Interviewer: The target is the bacterial UPF0434 protein Sthe_1322.

Target sequence: MESSGAKPISDDLLEILACPLCKTAVRLEGDRLVCDTCGRRYRIEDGIPIMLIDEAELPEGGPKA

Starting binder: MSKKEKKRKALAILYNTLYAALPGIEGPEPQAEPTEEDMQDLVNLAAKNPELKKKGKKAFKLLVDKLKKYAGGDEEFEEMVEKNKKILEA

The predicted pose of the binder on its target:
């Protein structure tokens, strides 16, 4: 039986998502979509991935650049 | 919270999501304020390749109903979405 947990977005959607800046896959971490390439974190609002670079959270204390 | 801002945001989210989901599409950078023309151009490019067309259809199916609600039932947004959905379904 598949998990019926309340994911903020479907697996199908997550599979097609990528960082709009890096075009690399994003990971779902809690309620954020994280790009491992640039470290940006994109919000999910009512099941909508807010894939907007201007609204993405930048990592604190990350490497320079 | 303005309806105008939500409409622009809905368009931008759809555009950026589709752009990023279509790996064969060349573009210098995602647009912060894409237009309906930008969206249609992206959809037209996706429709030229069967694999990208499938991905575009899937992205539209998964996001469109949510984004229509997010845009507050905006008629221009819905018209744009239906037009591009037809291109992907053709």
């Amino acid at each position: 039986m598949e998990s019926s947990g309340a994911k903020p977005i479907s697996d199908d959607l997550l599979e097609i998502l990528a960082c709009p800046l890096c075009k690399t896959a994003v990971r779902l971490e809690g309620d954020r979509l994280v790009c491992d390439t640039c470290g940006r974190r994109y919000r999910i609002e009512d099941g909508i991935p807010i894939m907007l670079i201007d609204e993405a959270e930048l990592p604190e204390g990350g490497p320079k650049a | 919270m303005s309806k105008k801002e939500k409409k622009r945001k809905a368009l931008a989210i759809l555009y950026n999501t589709l752009y990023a989901a279509l790996p064969g599409i060349e573009g210098p950078e995602p647009q912060a304020e894409p237009t309906e023309e930008d969206m249609q151009d992206l959809v037209n490019l996706a429709a030229k390749n069967p694999e990208l067309k499938k991905k575009g259809k899937k992205a539209f199916k998964l996001l469109v109903d949510k984004l229509k609600k997010y845009a507050g039932g905006d008629e221009e947004f819905e018209e744009m979405v239906e037009k591009n959905k037809k291109i992907l379904e053709a």

All structures and binding outcomes here are computed rather than measured. How does a candidate with N16D, T17S, L62A and K66R fare?

Designer: It is predicted to bind worse than the starting design, our reference. Binder D16 lacks the hydrogen bond N16 makes to the target's M51 backbone. A62 gives up leucine's contact with target D12 and only grazes L13, while R66 keeps target I48 but loses G47. Any of these losses could contribute.

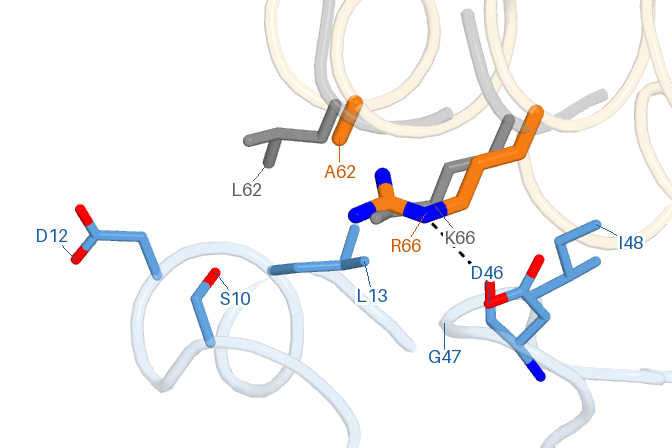
Binder K66R and L62A near target D12, L13, G47 and I48, with old side chains gray, new ones orange and target residues blue. Only one of the repeated predictions is pictured each time, with dashes for its possible hydrogen bonds; some don't hold up in repeat predictions, and the text doesn't count them.

Interviewer: What about A20V, L63F, K66E and Y70F?

Designer: Computed binding goes down. Binder V20 loses target P20, F63 loses P49, and E66 only brushes D46 and I48. F70 still rests against target I48. Glutamate may be unwelcome beside the acidic D46, though this candidate doesn't isolate it.

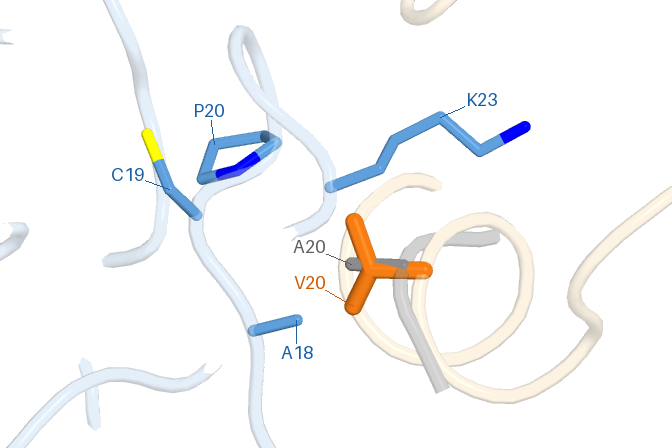
Binder A20V with target A18, P20 and K23.

Interviewer: And P23E, P30W, K58Y and L63I?

Designer: This one is predicted to bind worse. Binder Y58 adds a hydrogen bond to target D12, and W30 keeps the proline's contacts with P20 and I53. But I63 loses target L13, and the binder's hydrogen bonds to target M51 and K23, from N16 and L22, disappear.

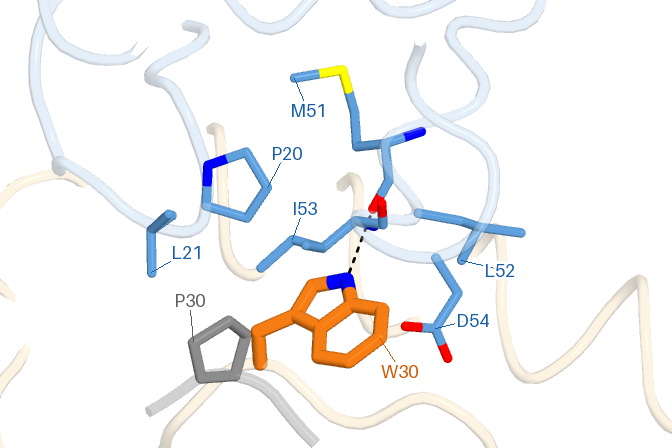
Binder P30W with target P20 and I53.

Interviewer: Suppose the changes are N16S, L62M, L63F and K66Y?

Designer: Computed binding drops sharply. Yet binder S16 keeps the bond to the target's M51 backbone, M62 and Y66 retain their predecessors' partners, and F63 adds target L17. The binder does lose target P20 at position 16 and I53 at position 30, but the contacts hardly explain so large a fall.

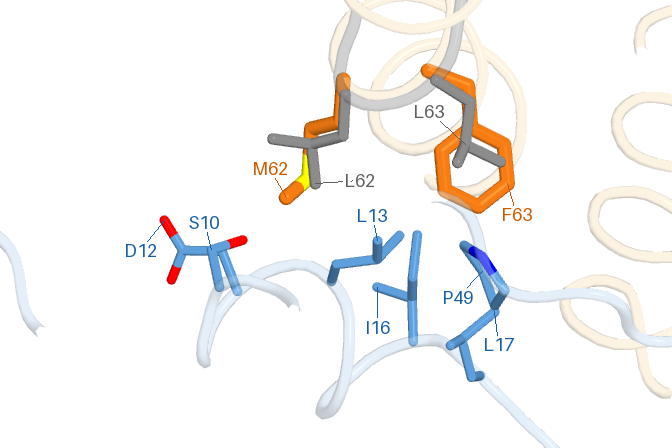
Binder L62M and L63F with target D12, L13, L17 and P49.

Interviewer: What does A32K do alone?

Designer: Predicted binding stays about the same. The alanine, in a binder loop, scarcely reaches target D54, whereas lysine forms a salt bridge with it. Competition from water may leave that charge pair worth little.

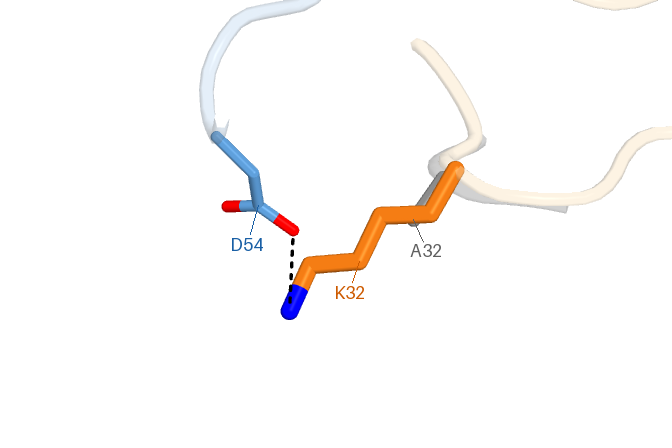
Binder A32K with target D54.

Interviewer: How about I13Y, T17A, Y19F and K66Y?

Designer: That candidate is predicted to bind far worse. Binder Y13 trades target I50 and L52 for L13 and P49. Y66 leaves target I48, meets I9 and L13, and hydrogen-bonds to the P8 and G47 backbones. Meanwhile binder L62 loses target L13 and L63 loses P49, suggesting that the added bulk disturbs existing packing.

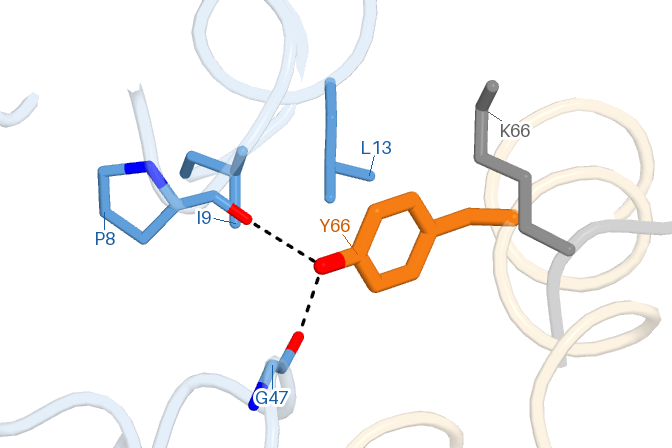
Binder K66Y with target P8, I9, L13 and G47, the old binder laid onto the new pose.

Interviewer: And K66Y by itself?

Designer: Computed binding falls steeply. The tyrosine, in the binder's third helix, keeps target I48 but loses G47. Binder L63 loses target P49, and the bonds from N16 and L22 go, although Y19 and Y70 gain bonds to target K23 and E45. A rigid ring probably fits here less well than a flexible lysine. This change could also account for much of the decline in the earlier candidates containing it.

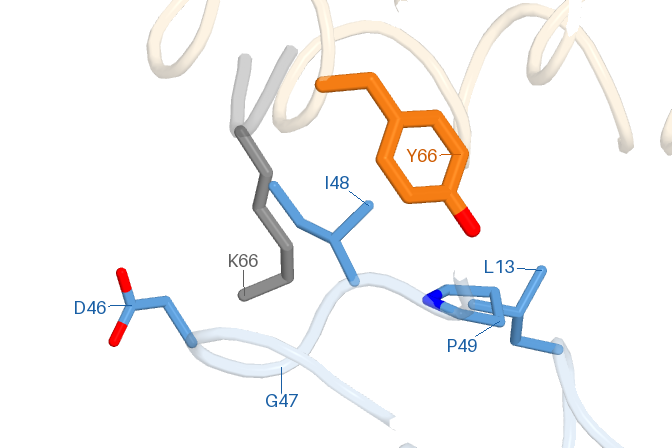
Binder K66Y with target G47, I48 and P49.

Interviewer: What happens with K9Y, in the first helix?

Designer: It is predicted to bind worse. Binder K9 forms a salt bridge with target E55, despite the positive R43 nearby. Tyrosine hydrogen-bonds to both and lies against I50 and L52, but the charge pair is gone, as is binder N16's bond to target M51. The charge may matter more than the added contacts.

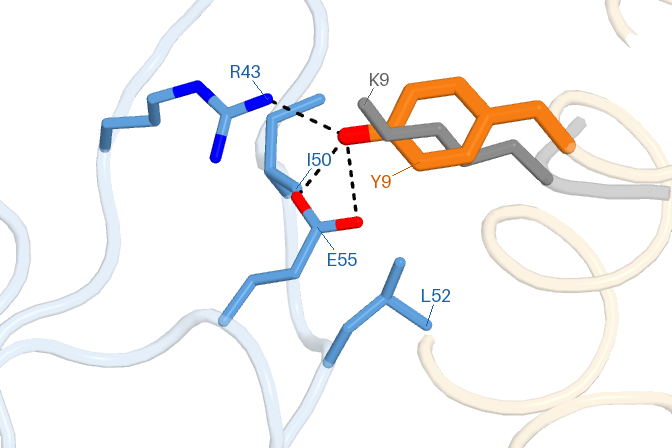
Binder K9Y with target R43, I50, L52 and E55.

Interviewer: Take A20Y, L22E, P23Q and L62T.

Designer: Computed binding is much lower, and the binder's placement is too uncertain to read contacts from. In the reference, binder A20 sits against target A18 and P20, and L62 against D12 and L13. Crowding the first site or weakening the second is plausible, but unproven.

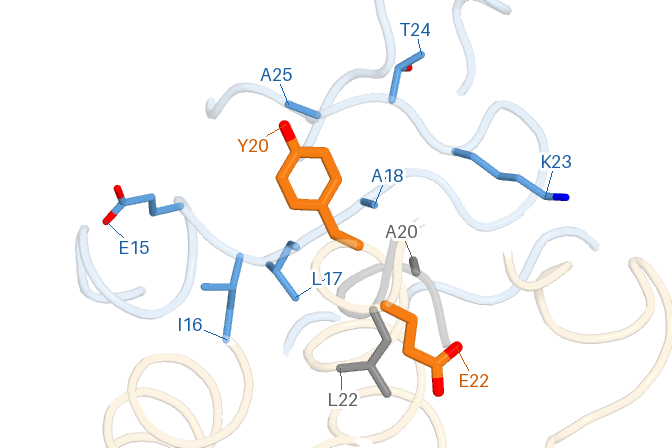
Binder A20Y and L22E with target I16, A18 and K23.

Interviewer: What of N16S, A20V, P30A and K66E?

Designer: It is predicted to bind far worse, again without a reliable docked arrangement. Binder N16, A20 and P30 all touch target P20 in the reference, so replacing them together may undermine that patch. K66E could contribute too.

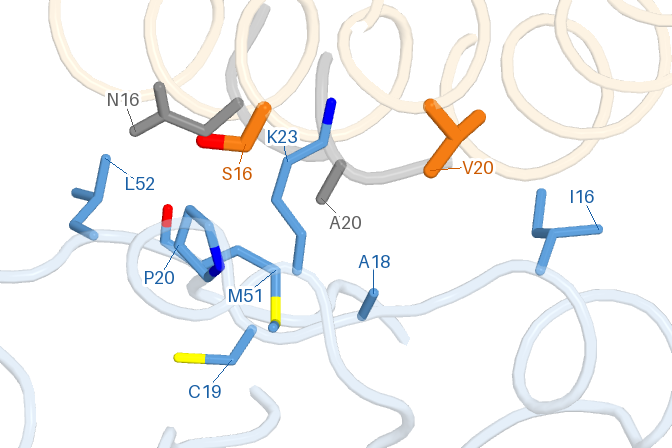
Binder A20V and N16S with target A18, P20 and M51, the variant laid onto the earlier design's pose.

Interviewer: And E82D?

Designer: Computed binding is essentially unchanged. This position in the binder's fourth helix makes no lasting contact with the target either way, and the negative charge is preserved.

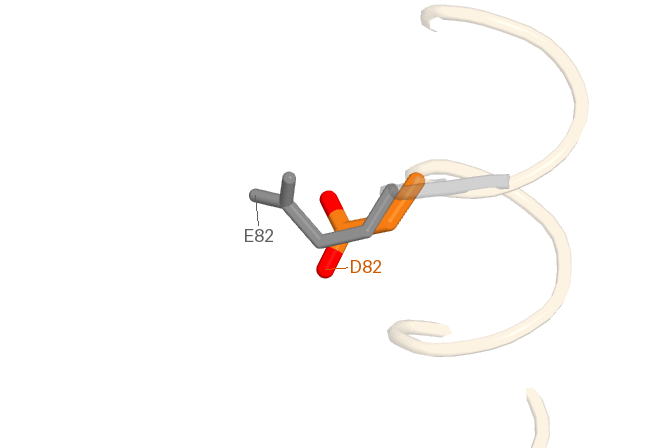
Binder E82D, with no target residue close enough to be drawn.

Interviewer: How do K9T, A12G, A20R and A21T fare together?

Designer: Computed binding goes down a long way. Binder T9 has no salt bridge to target E55. R20 loses target P20 and stretches across I16, L17, A18 and A25, while binder I13 loses target I48 and L52. Glycine may also loosen the first helix, but these effects can't be separated.

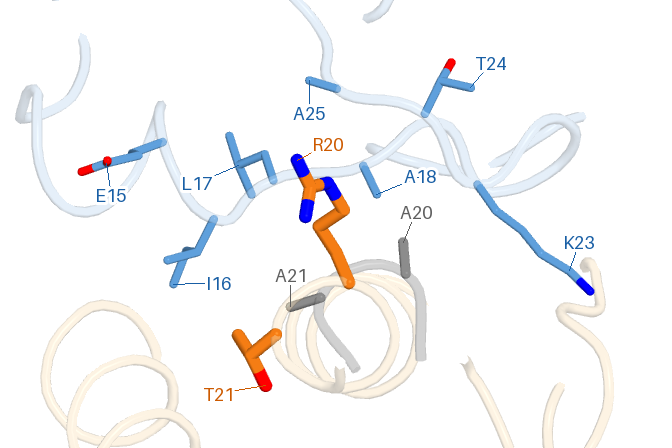
Binder A20R and A21T with target I16, L17, A18 and A25.

Interviewer: Consider T17S, P23W, I25Y and K66E.

Designer: The candidate is predicted to bind much worse, and the binder shifts on the target. Its E66 leaves target G47 and I48 for L13. Y25 rests against target K23 and T24 but lacks the backbone bond I25 makes to K23, and W23 finds no stable partner. The bonds from binder N16 and L22 also vanish.

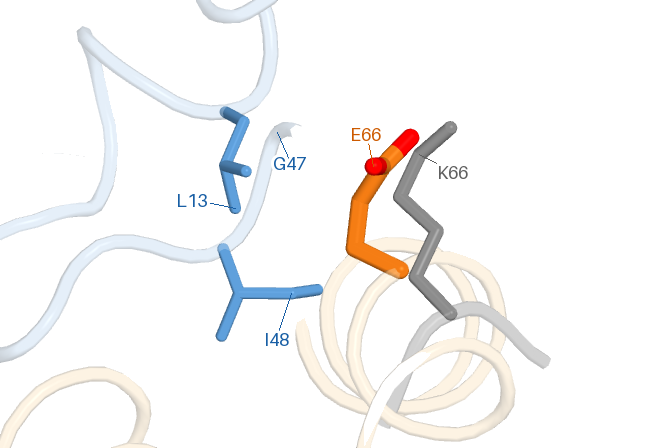
Binder K66E with target L13, G47 and I48, the old binder laid onto the new pose.

Interviewer: What about K58A?

Designer: Predicted binding holds about level. Binder K58 lies against target D12 and I16, whereas alanine only skims I16. Those lysine contacts appear dispensable in this reference.

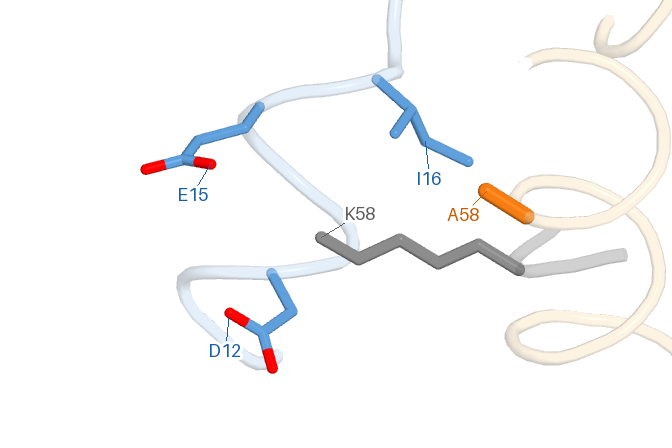
Binder K58A with target D12, E15 and I16.

Interviewer: And K9R, Q40T, L67M and Y70R?

Designer: This candidate is predicted to bind better and becomes the reference. Binder R70 exchanges tyrosine's contact with target I48 for a salt bridge to E45. R9 keeps the bridge to target E55, M67 stays against I48, and T40 remains off the interface. Binder T17 gains a hydrogen bond to the target's P49 backbone, although N16 loses its bond to M51 and I13 loses I48 and L52. The new charge pair is a plausible contributor, but no change is isolated.

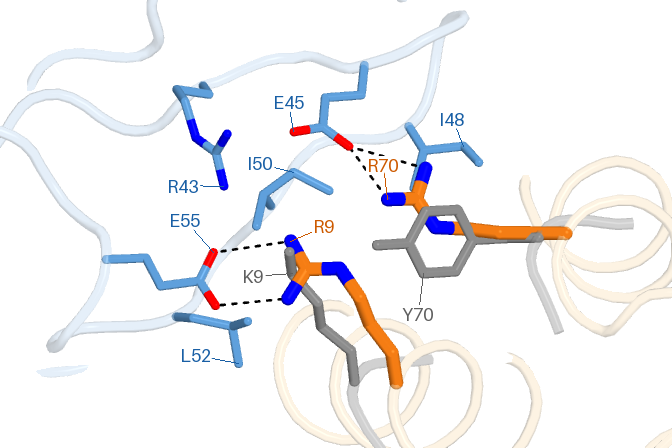
Binder K9R and Y70R with target R43, E45, I48 and E55.

Interviewer: What does A59V do on that reference?

Designer: Computed binding goes up, so this change is kept too. Like alanine, binder V59 only lightly touches target L13 and I16. Nearby, however, binder L63 gains target I48 and P49, and K66 trades its G47 contact for a hydrogen bond to the D46 backbone. Valine may help indirectly by adjusting how the third helix sits.

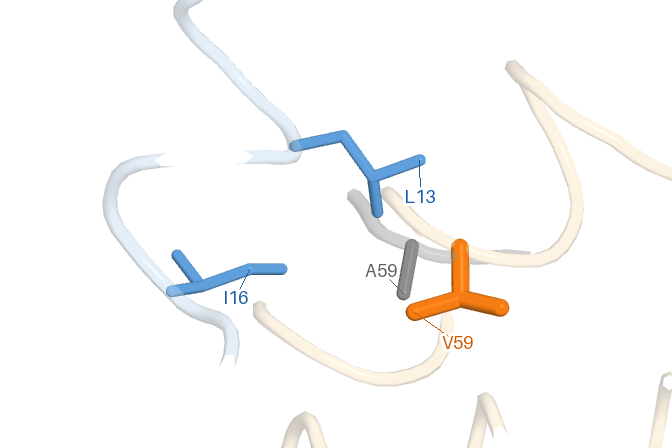
Binder A59V with target L13 and I16.

Interviewer: Which design is best overall?

Designer: The one carrying K9R, Q40T, A59V, L67M and Y70R. It is predicted to bind far better than the start, with a confidently modelled interface.

Final sequence: MSKKEKKRRALAILYNTLYAALPGIEGPEPQAEPTEEDMTDLVNLAAKNPELKKKGKKVFKLLVDKMKKRAGGDEEFEEMVEKNKKILEA

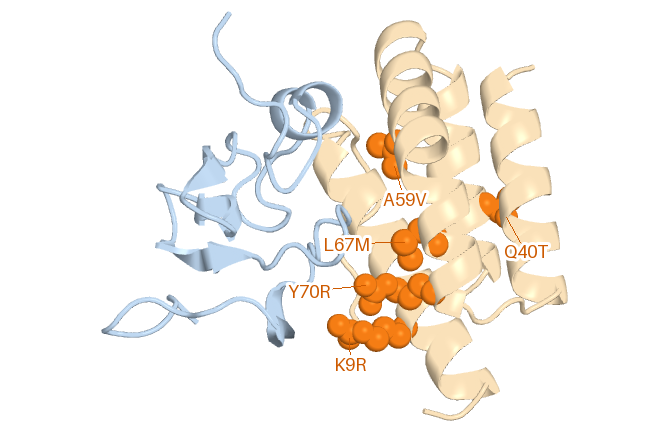
The whole final complex, with the target pale blue, the binder pale orange and side chains that differ from the start as orange spheres.

Interviewer: So what does this target want from a binder?

Designer: The predictions favor nonpolar side chains on its hydrophobic surface, flanked by positive charges. In the binder's third helix, L62, L63 and M67 cover target L13, I48 and P49, with valine preferred to alanine at 59. In the first helix, I13 meets target I50, T17 bonds to the P49 backbone, and the small A20 makes a backbone bond with A18. Binder R9 and R70 pair with target E55 and E45, and lysine suits position 66, beside target D46 and I48.

The clearest changes to avoid are K66Y and K9Y. Glutamate at binder 66 and larger residues at 20 also accompany lower predicted binding, though always alongside other changes. The changes at binder 32, 58 and 82 make little difference, and an extra hydrogen bond or salt bridge does not by itself ensure better computed binding.